Binder variants against an Elizabethkingia pentapeptide repeat protein

A phenylalanine on a loop of the target, a pentapeptide repeat-containing protein from Elizabethkingia, offered an aromatic surface in a site rich in polar and charged side chains. An 86-residue helical minibinder was modelled against this site. Nothing was measured at the bench: the structures were predictions, and each outcome was judged from the computed interface.

Target sequence: MSTYSIDETFDKINFKDQPLQSGDYEFCTFRNCDFSEADLSDVSFIECQFSECNFSLTKFKKTSFRDVRFNECKLAGIHFENCNSFGLSFRFEGCQILHSSFYQLDLPKTLFRNCRIIETDFTDANLSHAVFEDTDLSGSVFSNTVLERADFRSARYFSIDPSRNKLKKARFSADNLIGLLDNYDLEIDS

Starting binder: GRPEMRRLLKPMEEPYSAAEALYQEAKASDDPEVKAVAVEAIRELIPEMEEIHEIVAANPDTSERQVEVLGDQIERNHEQAEELEQ

Modelled complex:
């Protein structure tokens, strides 16, 4: 019982109570929808946009996201690593990504703009050329992460150990370099 | 139209999924023979992925971003094969 939806708009729907029909959604827009605790296993989203949606504790087992945009969404407790890897690609703008995981994902050139990415795991991920623009990274973990040419110039509150991550040609501002020094247990006098 | 392209895309996922599974199994092994077999198998899948990439790129409804991502995933497979050889 699969559906195939093209160019449809879903507005103010509570998918926690009215489960989204499994299937393929292309060029669809979801606005002000509640996906909290929804099971999106095996659903495919291709070139979809999600605006002002709630994804708290949403299950993404084998969920496909191909060139998908999240605008002003809340994504809490999400295991992105369970997504289908084929063509997996995101863009996040104005989002809250909280207590989530991108463990081992291959996501080069991903944009995180004006986001709060809090206590989120990027261990073993490939984020080469990713952009963290005006983005708060408090408590987020970078370990064995490929960050070559990633742009942190306007990122805030990150803690990235240069000895445990690949930072070749990654970009920083002079004002935020302290985030690379947290593991040296420095005493800095004012 | 798009429905026909979607059916073609489903078979296309299999070479990518197979390459990912081969890499993960080989990465977890300490056995050089397991790694060598995986490298050969991954490299045999790459021409299939390249053909898929061309088909997807020829579809005017496919976004430039999707075309870029699939190409990047092929390049990642080349890099993973090199990694396993070291």
């Amino acid at each position: 019982m699969s559906t195939y939806s093209i160019d449809e708009t879903f507005d103010k729907i509570n998918f926690k109570d009215q489960p989204l029909q499994s299937g393929d959604y292309e060029f669809c827009t979801f606005r002000n929808c509640d996906f909290s605790e929804a099971d999106l296993s095996d659903v495919s989203f291709i070139e979809c946009q999600f605006s002002e949606c709630n994804f708290s504790l949403t299950k993404f087992k084998k969920t496909s996201f191909r060139d998908v945009r999240f605008n002003e969404c809340k994504l809490a407790g999400i295991h992105f690593e369970n997504c289908n890897s084929f063509g997996l690609s995101f863009r996040f703008e104005g989002c809250q990504i909280l207590h989530s995981s991108f463990y081992q994902l291959d996501l080069p050139k991903t944009l995180f703009r004006n986001c709060r990415i809090i206590e989120t795991d990027f261990t073993d991920a490939n984020l080469s050329h990713a952009v963290f623009e005006d983005t708060d990274l408090s408590g987020s973990v970078f370990s064995n992460t490929v960050l070559e040419r990633a742009d942190f110039r306007s990122a805030r509150y990150f803690s990235i150990d240069p000895s445990r991550n690949k930072l070749k040609k990654a970009r920083f501002s002079a004002d935020n370099l302290i985030g690379l020094l947290d593991n040296y247990d420095l005493e800095i006098d004012s | 139209g798009r429905p026909e392209m979607r059916r073609l895309l489903k078979p296309m996922e299999e070479p990518y999924s197979a390459a990912e599974a081969l890499y993960q199994e080989a990465k977890a092994s300490d056995d050089p023979e397991v790694k060598a077999v995986a490298v050969e198998a991954i490299r045999e899948l790459i021409p299939e992925m390249e053909e898929i990439h061309e088909i997807v790129a020829a579809n005017p409804d496919t976004s430039e971003r999707q075309v870029e991502v699939l190409g990047d995933q092929i390049e990642r497979n080349h890099e993973q094969a090199e990694e396993l050889e070291q």

In the starting model, the binder's first helix laid Glu13 and Tyr16 against that phenylalanine, target Phe86, while binder Arg2 and Arg6 formed salt bridges with acidic target residues. The third helix reached Phe86 through Leu70 and paired Glu68 and Asp72 with target Lys109. Each variant was made from the parent sequence, meaning the best binder up to that point, and compared with it.

The first variant changed Gln24 to Trp in the first helix and Glu51 to Ala in the second. Neither original residue had a stable contact with the target. Predicted engagement improved, and both substitutions were kept. The new side chains made no stable contact either, leaving the gain unexplained at the interface. Alanine favors helices and may have steadied the fold, but the two changes were not separated.

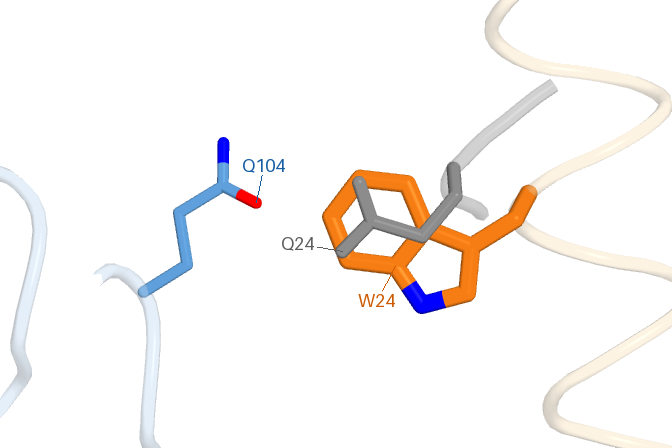
Gln24 to Trp near target Gln104, with the old side chain in gray, the new one in orange and the target residue in blue. These views use one predicted model apiece and draw its polar contacts as dashes; a bond that most other predictions lack is treated as absent in the text.

Thr62 to Val replaced a residue in the loop before the third helix that had no regular target partner. The variant was predicted to gain affinity and became the parent sequence. Val62 found no partner either, but binder Glu4 now met target Tyr4, and binder Met5 met target Glu26 and Phe27. Exchanging a hydroxyl for a methyl group may have adjusted the loop and, indirectly, how the binder sat.

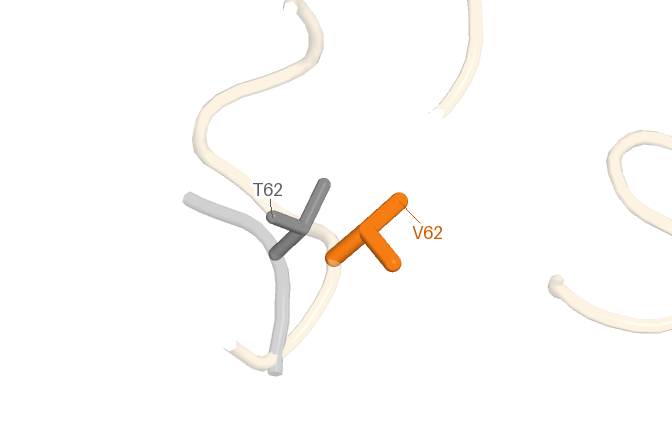
Thr62 to Val in the binder, with no target residue near enough to be drawn.

Tyr16 to Arg came with Ser63 to Phe. The tyrosine had rested on target Ser85 and Phe86, and the loop serine had hydrogen-bonded to target Glu47 and Asp67. The prediction flagged a large affinity loss, and the pair was dropped. The binder could not be placed reliably, so no new contacts could be read. Losing aromatic packing or forcing a ring between two carboxylates could each have contributed.

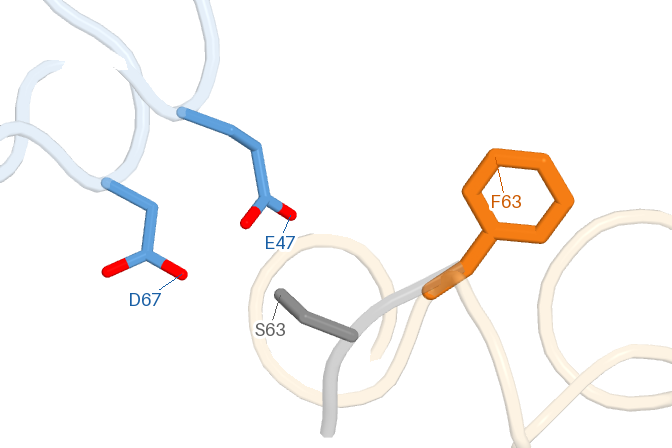
Ser63 to Phe, overlaid on the parent's pose, with target Glu47 and Asp67.

Glu20 to Gln altered a first-helix residue that grazed target Ser85, while Ser63 to Lys replaced the serine bonded to target Glu47 and Asp67. Modelled engagement improved, and both were carried forward. Gln20 still only grazed the target, and Lys63 lay against Glu47 without the serine's hydrogen bonds. Binder Lys10 gained links to target Asp24 and Ser44, and binder Glu13 to target Ser64, as the contacts of binder Glu4 and Met5 lapsed. Both substitutions made the binder less negative, which may have suited the site's acidic residues.

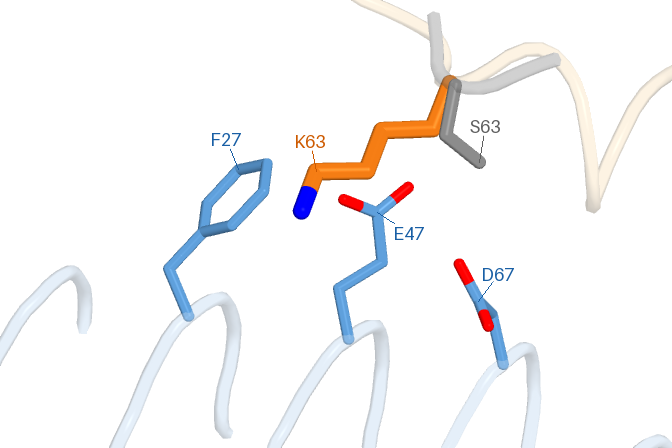
Ser63 to Lys beside target Phe27, Glu47 and Asp67.

Pro3 to Phe was paired with Val69 to His. The proline, early in the first helix, had brushed target Tyr4, and the third-helix valine had sat against target Gly87 and Ser89. The variant was predicted to lose a great deal of affinity and was set aside. Phe3 packed against Tyr4, and His69 kept the valine's partners while bonding to the backbone of target Leu88, but the newly acquired links of binder Lys10 and Glu13 disappeared. Either larger side chain may have shifted the first helix.

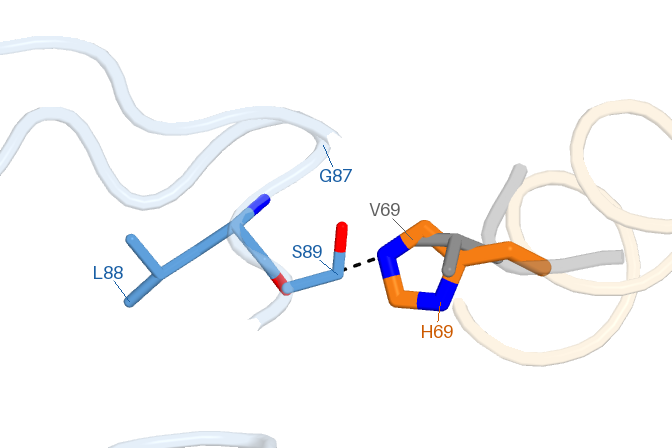
Val69 to His against target Gly87, Leu88 and Ser89.

Asp61 to Glu lengthened a loop residue with no settled contact, and Arg65 to Lys replaced a third-helix residue that touched target Asp67 and bonded to the backbone of target Pro108. The pair registered as possibly neutral for computed affinity and was not adopted. Glu61 remained unengaged, and Lys65 kept the Asp67 contact without the backbone bond, suggesting that this bond mattered little.

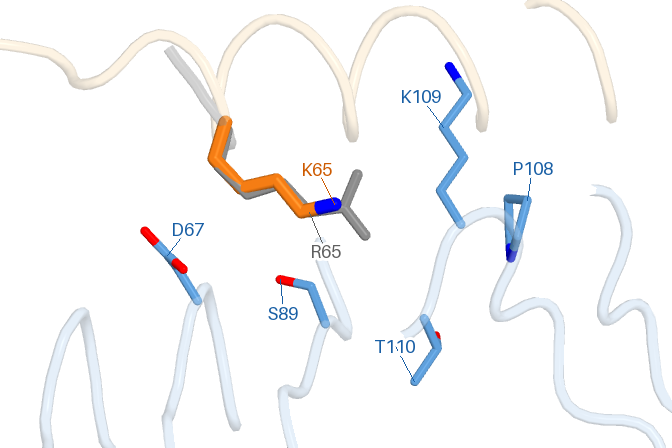
Arg65 to Lys among target Asp67, Ser89, Pro108, Lys109 and Thr110.

His78 to Tyr changed a third-helix residue with no lasting target contact. Predicted engagement was comparable to that of the parent sequence, which stood. The tyrosine also stayed out of the interface, probably explaining the lack of effect.

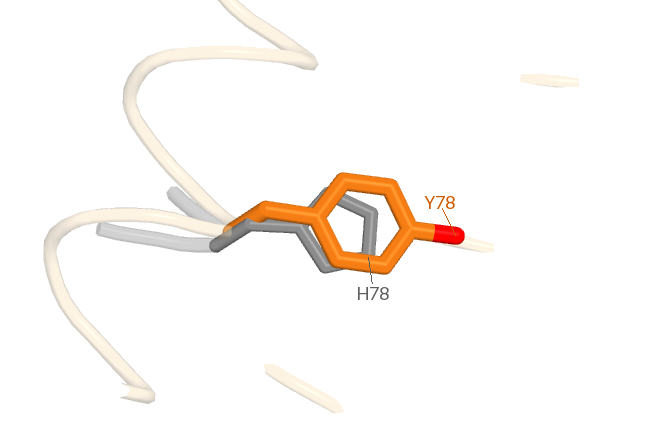
His78 to Tyr in the binder, with no target residue within drawing distance.

Met12 to Trp enlarged a first-helix residue lying on target Phe86, and Asp72 to Leu replaced a salt-bridge partner of target Lys109. Predicted affinity fell sharply, and neither was kept. Trp12 still met Phe86, and Leu72 touched target Pro108, Lys109 and His129, while binder Glu13 lost contacts with target Ser64 and Asn84. Nonpolar packing may have been a poor substitute for the charge pair, or the bulky indole may have displaced its neighbor.

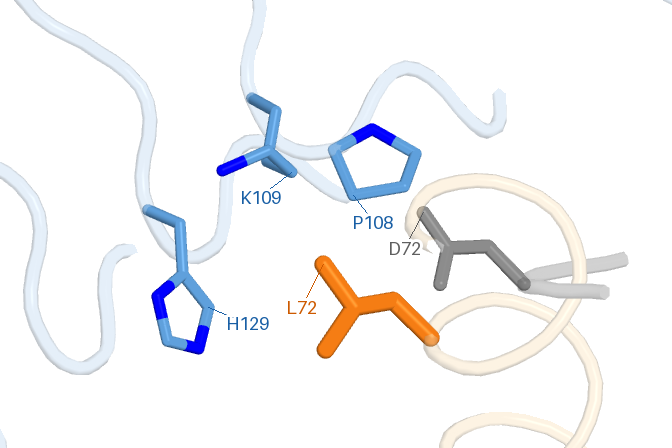
Asp72 to Leu with target Pro108, Lys109 and His129.

Tyr16 to Gln and Trp24 to Ser removed two rings from the first helix. The tyrosine had covered target Ser85 and Phe86, and the tryptophan by now lay against target Gln104 and Asp124. The model flagged a large affinity loss, so the parent sequence stayed. Gln16 touched the same residues as the tyrosine and Ser24 hydrogen-bonded to Gln104, but binder Ser17 lost its bond to Ser85. Reduced aromatic packing was a plausible cause, though the cost could not be assigned to one position.

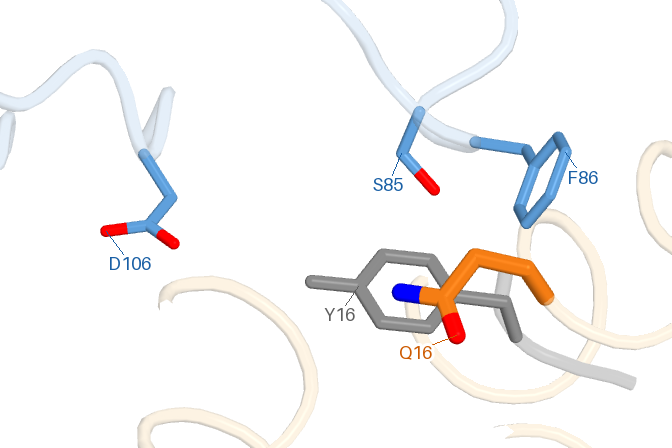
Tyr16 to Gln near target Ser85, Phe86 and Asp106.

Glu13 to Lys reversed the charge of a residue that formed a salt bridge with target Arg66, bonded to target Ser64 and lay against target Asn84 and Phe86. Computed engagement was about the same, and glutamate was retained. Lys13 lost the bridge but kept the packing and hydrogen-bonded to target Ser44, Ser64 and Asn84. A long side chain with a polar tip seemed to matter more here than the sign of its charge.

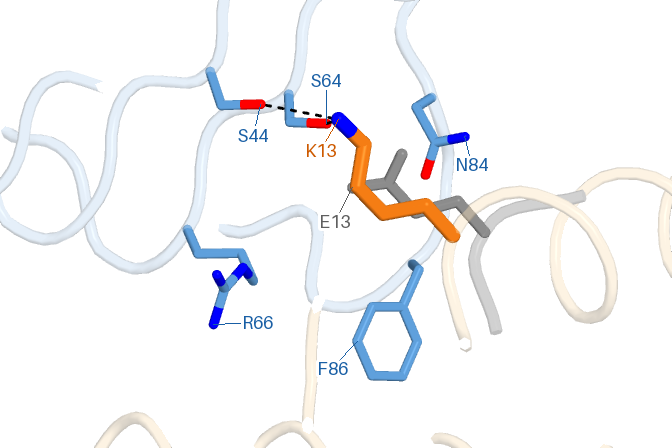
Glu13 to Lys among target Ser44, Ser64, Arg66, Asn84 and Phe86.

Gln66 to Ile replaced a third-helix residue that both touched and hydrogen-bonded to target Glu47. The variant was predicted to keep its affinity and was not taken forward. Ile66 rested against target Glu47 and Asp67, so packing may have compensated for the missing bond.

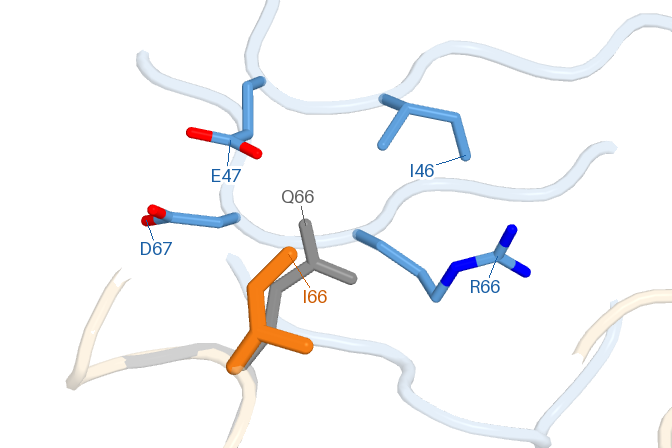
Gln66 to Ile with target Ile46, Glu47, Arg66 and Asp67.

Val69 to Gly removed the side chain lying over target Gly87 and Ser89. The prediction pointed to an affinity loss, and valine stayed. Gly69 held no stable contact, and binder Lys63, Gln66 and Glu68 lost packing too. Valine probably filled the space over the target's glycine, and a flexible residue may also have loosened the helix.

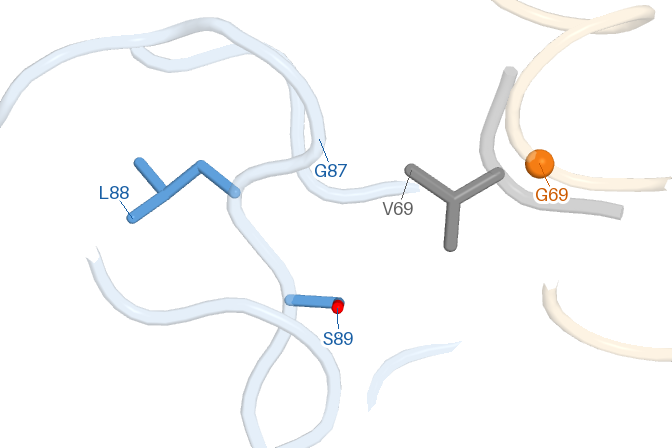
Val69 to Gly opposite target Gly87, Leu88 and Ser89.

Trp24 to Glu took the ring off target Gln104 and Asp124, while Lys63 to Ser returned the loop residue touching target Glu47 to its starting identity. Predicted engagement improved, and both entered the parent sequence. Glu24 only skimmed Gln104. Ser63 bonded to target Glu47 and Asp67 again, and binder Arg2 and Gln66 gained hydrogen bonds to target Tyr4 and Arg66, respectively. Serine may have seated the loop more closely, but the opposite exchange had also been part of a favorable pair, so neither residue was shown to be superior.

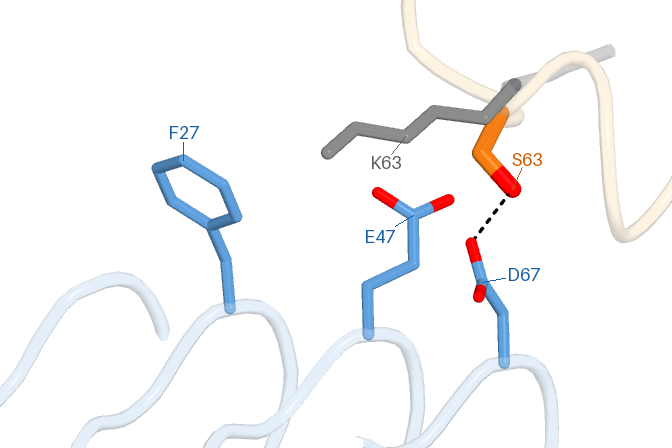
Lys63 to Ser beside target Phe27, Glu47 and Asp67.

Leu9 to Tyr and Glu24 to Met changed first-helix residues that had, respectively, leaned on target Phe86 and skimmed target Gln104. The variant lost affinity in the prediction and was dropped. Tyr9 reached target Arg66 as well as Phe86, and Met24 packed against Gln104. However, binder Arg2 lost its salt bridge to target Glu47 and binder Lys10 its bond to target Ser44, which may have outweighed the extra packing.

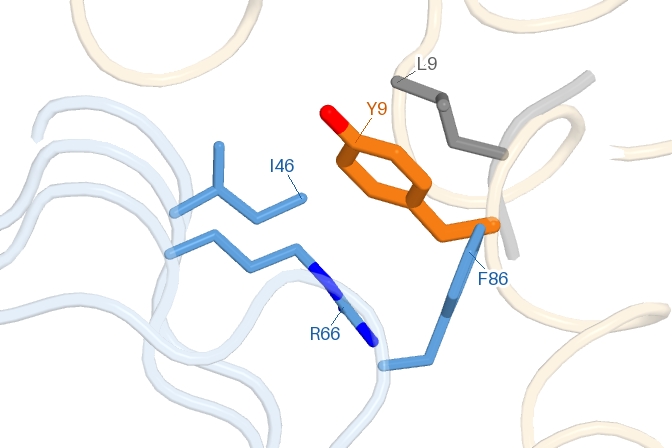
Leu9 to Tyr with target Ile46, Arg66 and Phe86.

Glu14 to Leu and Glu24 to Gln neutralized two first-helix residues in marginal contact with target Asn84 and Gln104, respectively. The pair was flagged for a large loss of predicted affinity and was not kept. Neither new residue held a contact, and the start of the helix rearranged, with binder Arg2 trading contacts at target Tyr4, Ile6 and Glu26 for a salt bridge to target Asp7. The local contacts did not explain so large a drop.

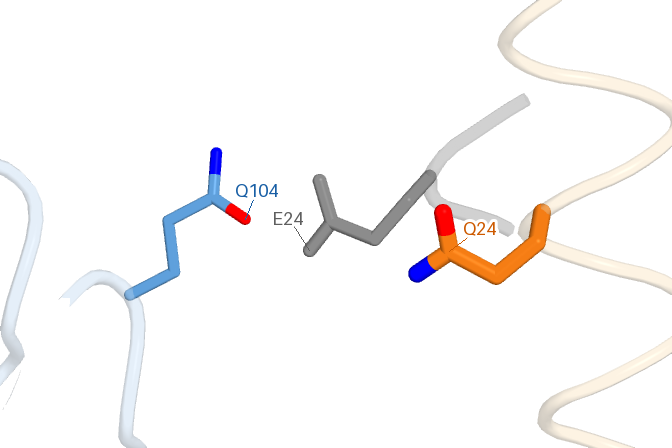
Glu24 to Gln near target Gln104.

The best design overall was the variant that introduced Trp24 to Glu and Lys63 to Ser. It ranked far above the start and had a confidently predicted interface. Its net substitutions were Glu20 to Gln, Gln24 to Glu, Glu51 to Ala and Thr62 to Val. All lay at the rim of the interface or outside it, so their benefit was probably indirect, and only Val62 was tested alone.

Final binder: GRPEMRRLLKPMEEPYSAAQALYEEAKASDDPEVKAVAVEAIRELIPEMEAIHEIVAANPDVSERQVEVLGDQIERNHEQAEELEQ

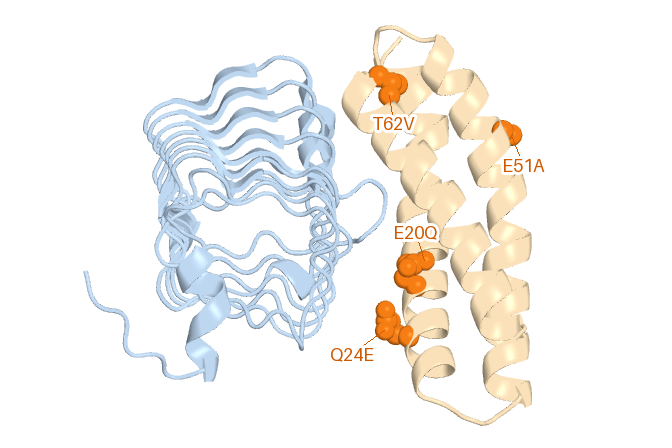
The final complex, with the target in pale blue, the binder in pale orange and side chains that differ from the start as orange spheres.

The predictions favored a binder that surrounded target Phe86 with Leu9, Met12, Tyr16 and Leu70, set a compact Val69 over target Gly87, and bonded to that loop's backbone through Gln73. Around this center they favored complementary charges, with binder Arg2, Arg6 and Lys10 facing the acidic group of target Asp24, Glu26 and Glu47, and binder Glu68 and Asp72 facing target Lys109. Several of these contacts were seen in the models but never tested by substitution. On the binder, position 13 accepted a long polar side chain of either charge, 63 serine or lysine, 65 either arginine or lysine, and 66 glutamine or isoleucine, while 62 favored valine over threonine.

The clearest change to avoid was removing the side chain at binder position 69. Paired substitutions also argued, less directly, against losing the ring at 16, replacing the acids at 14, 24 or 72, and adding rings at 3, 9, 12, 63 or 69. Larger side chains often added local contacts while polar links elsewhere were lost, and the predictions tended to favor keeping those links intact.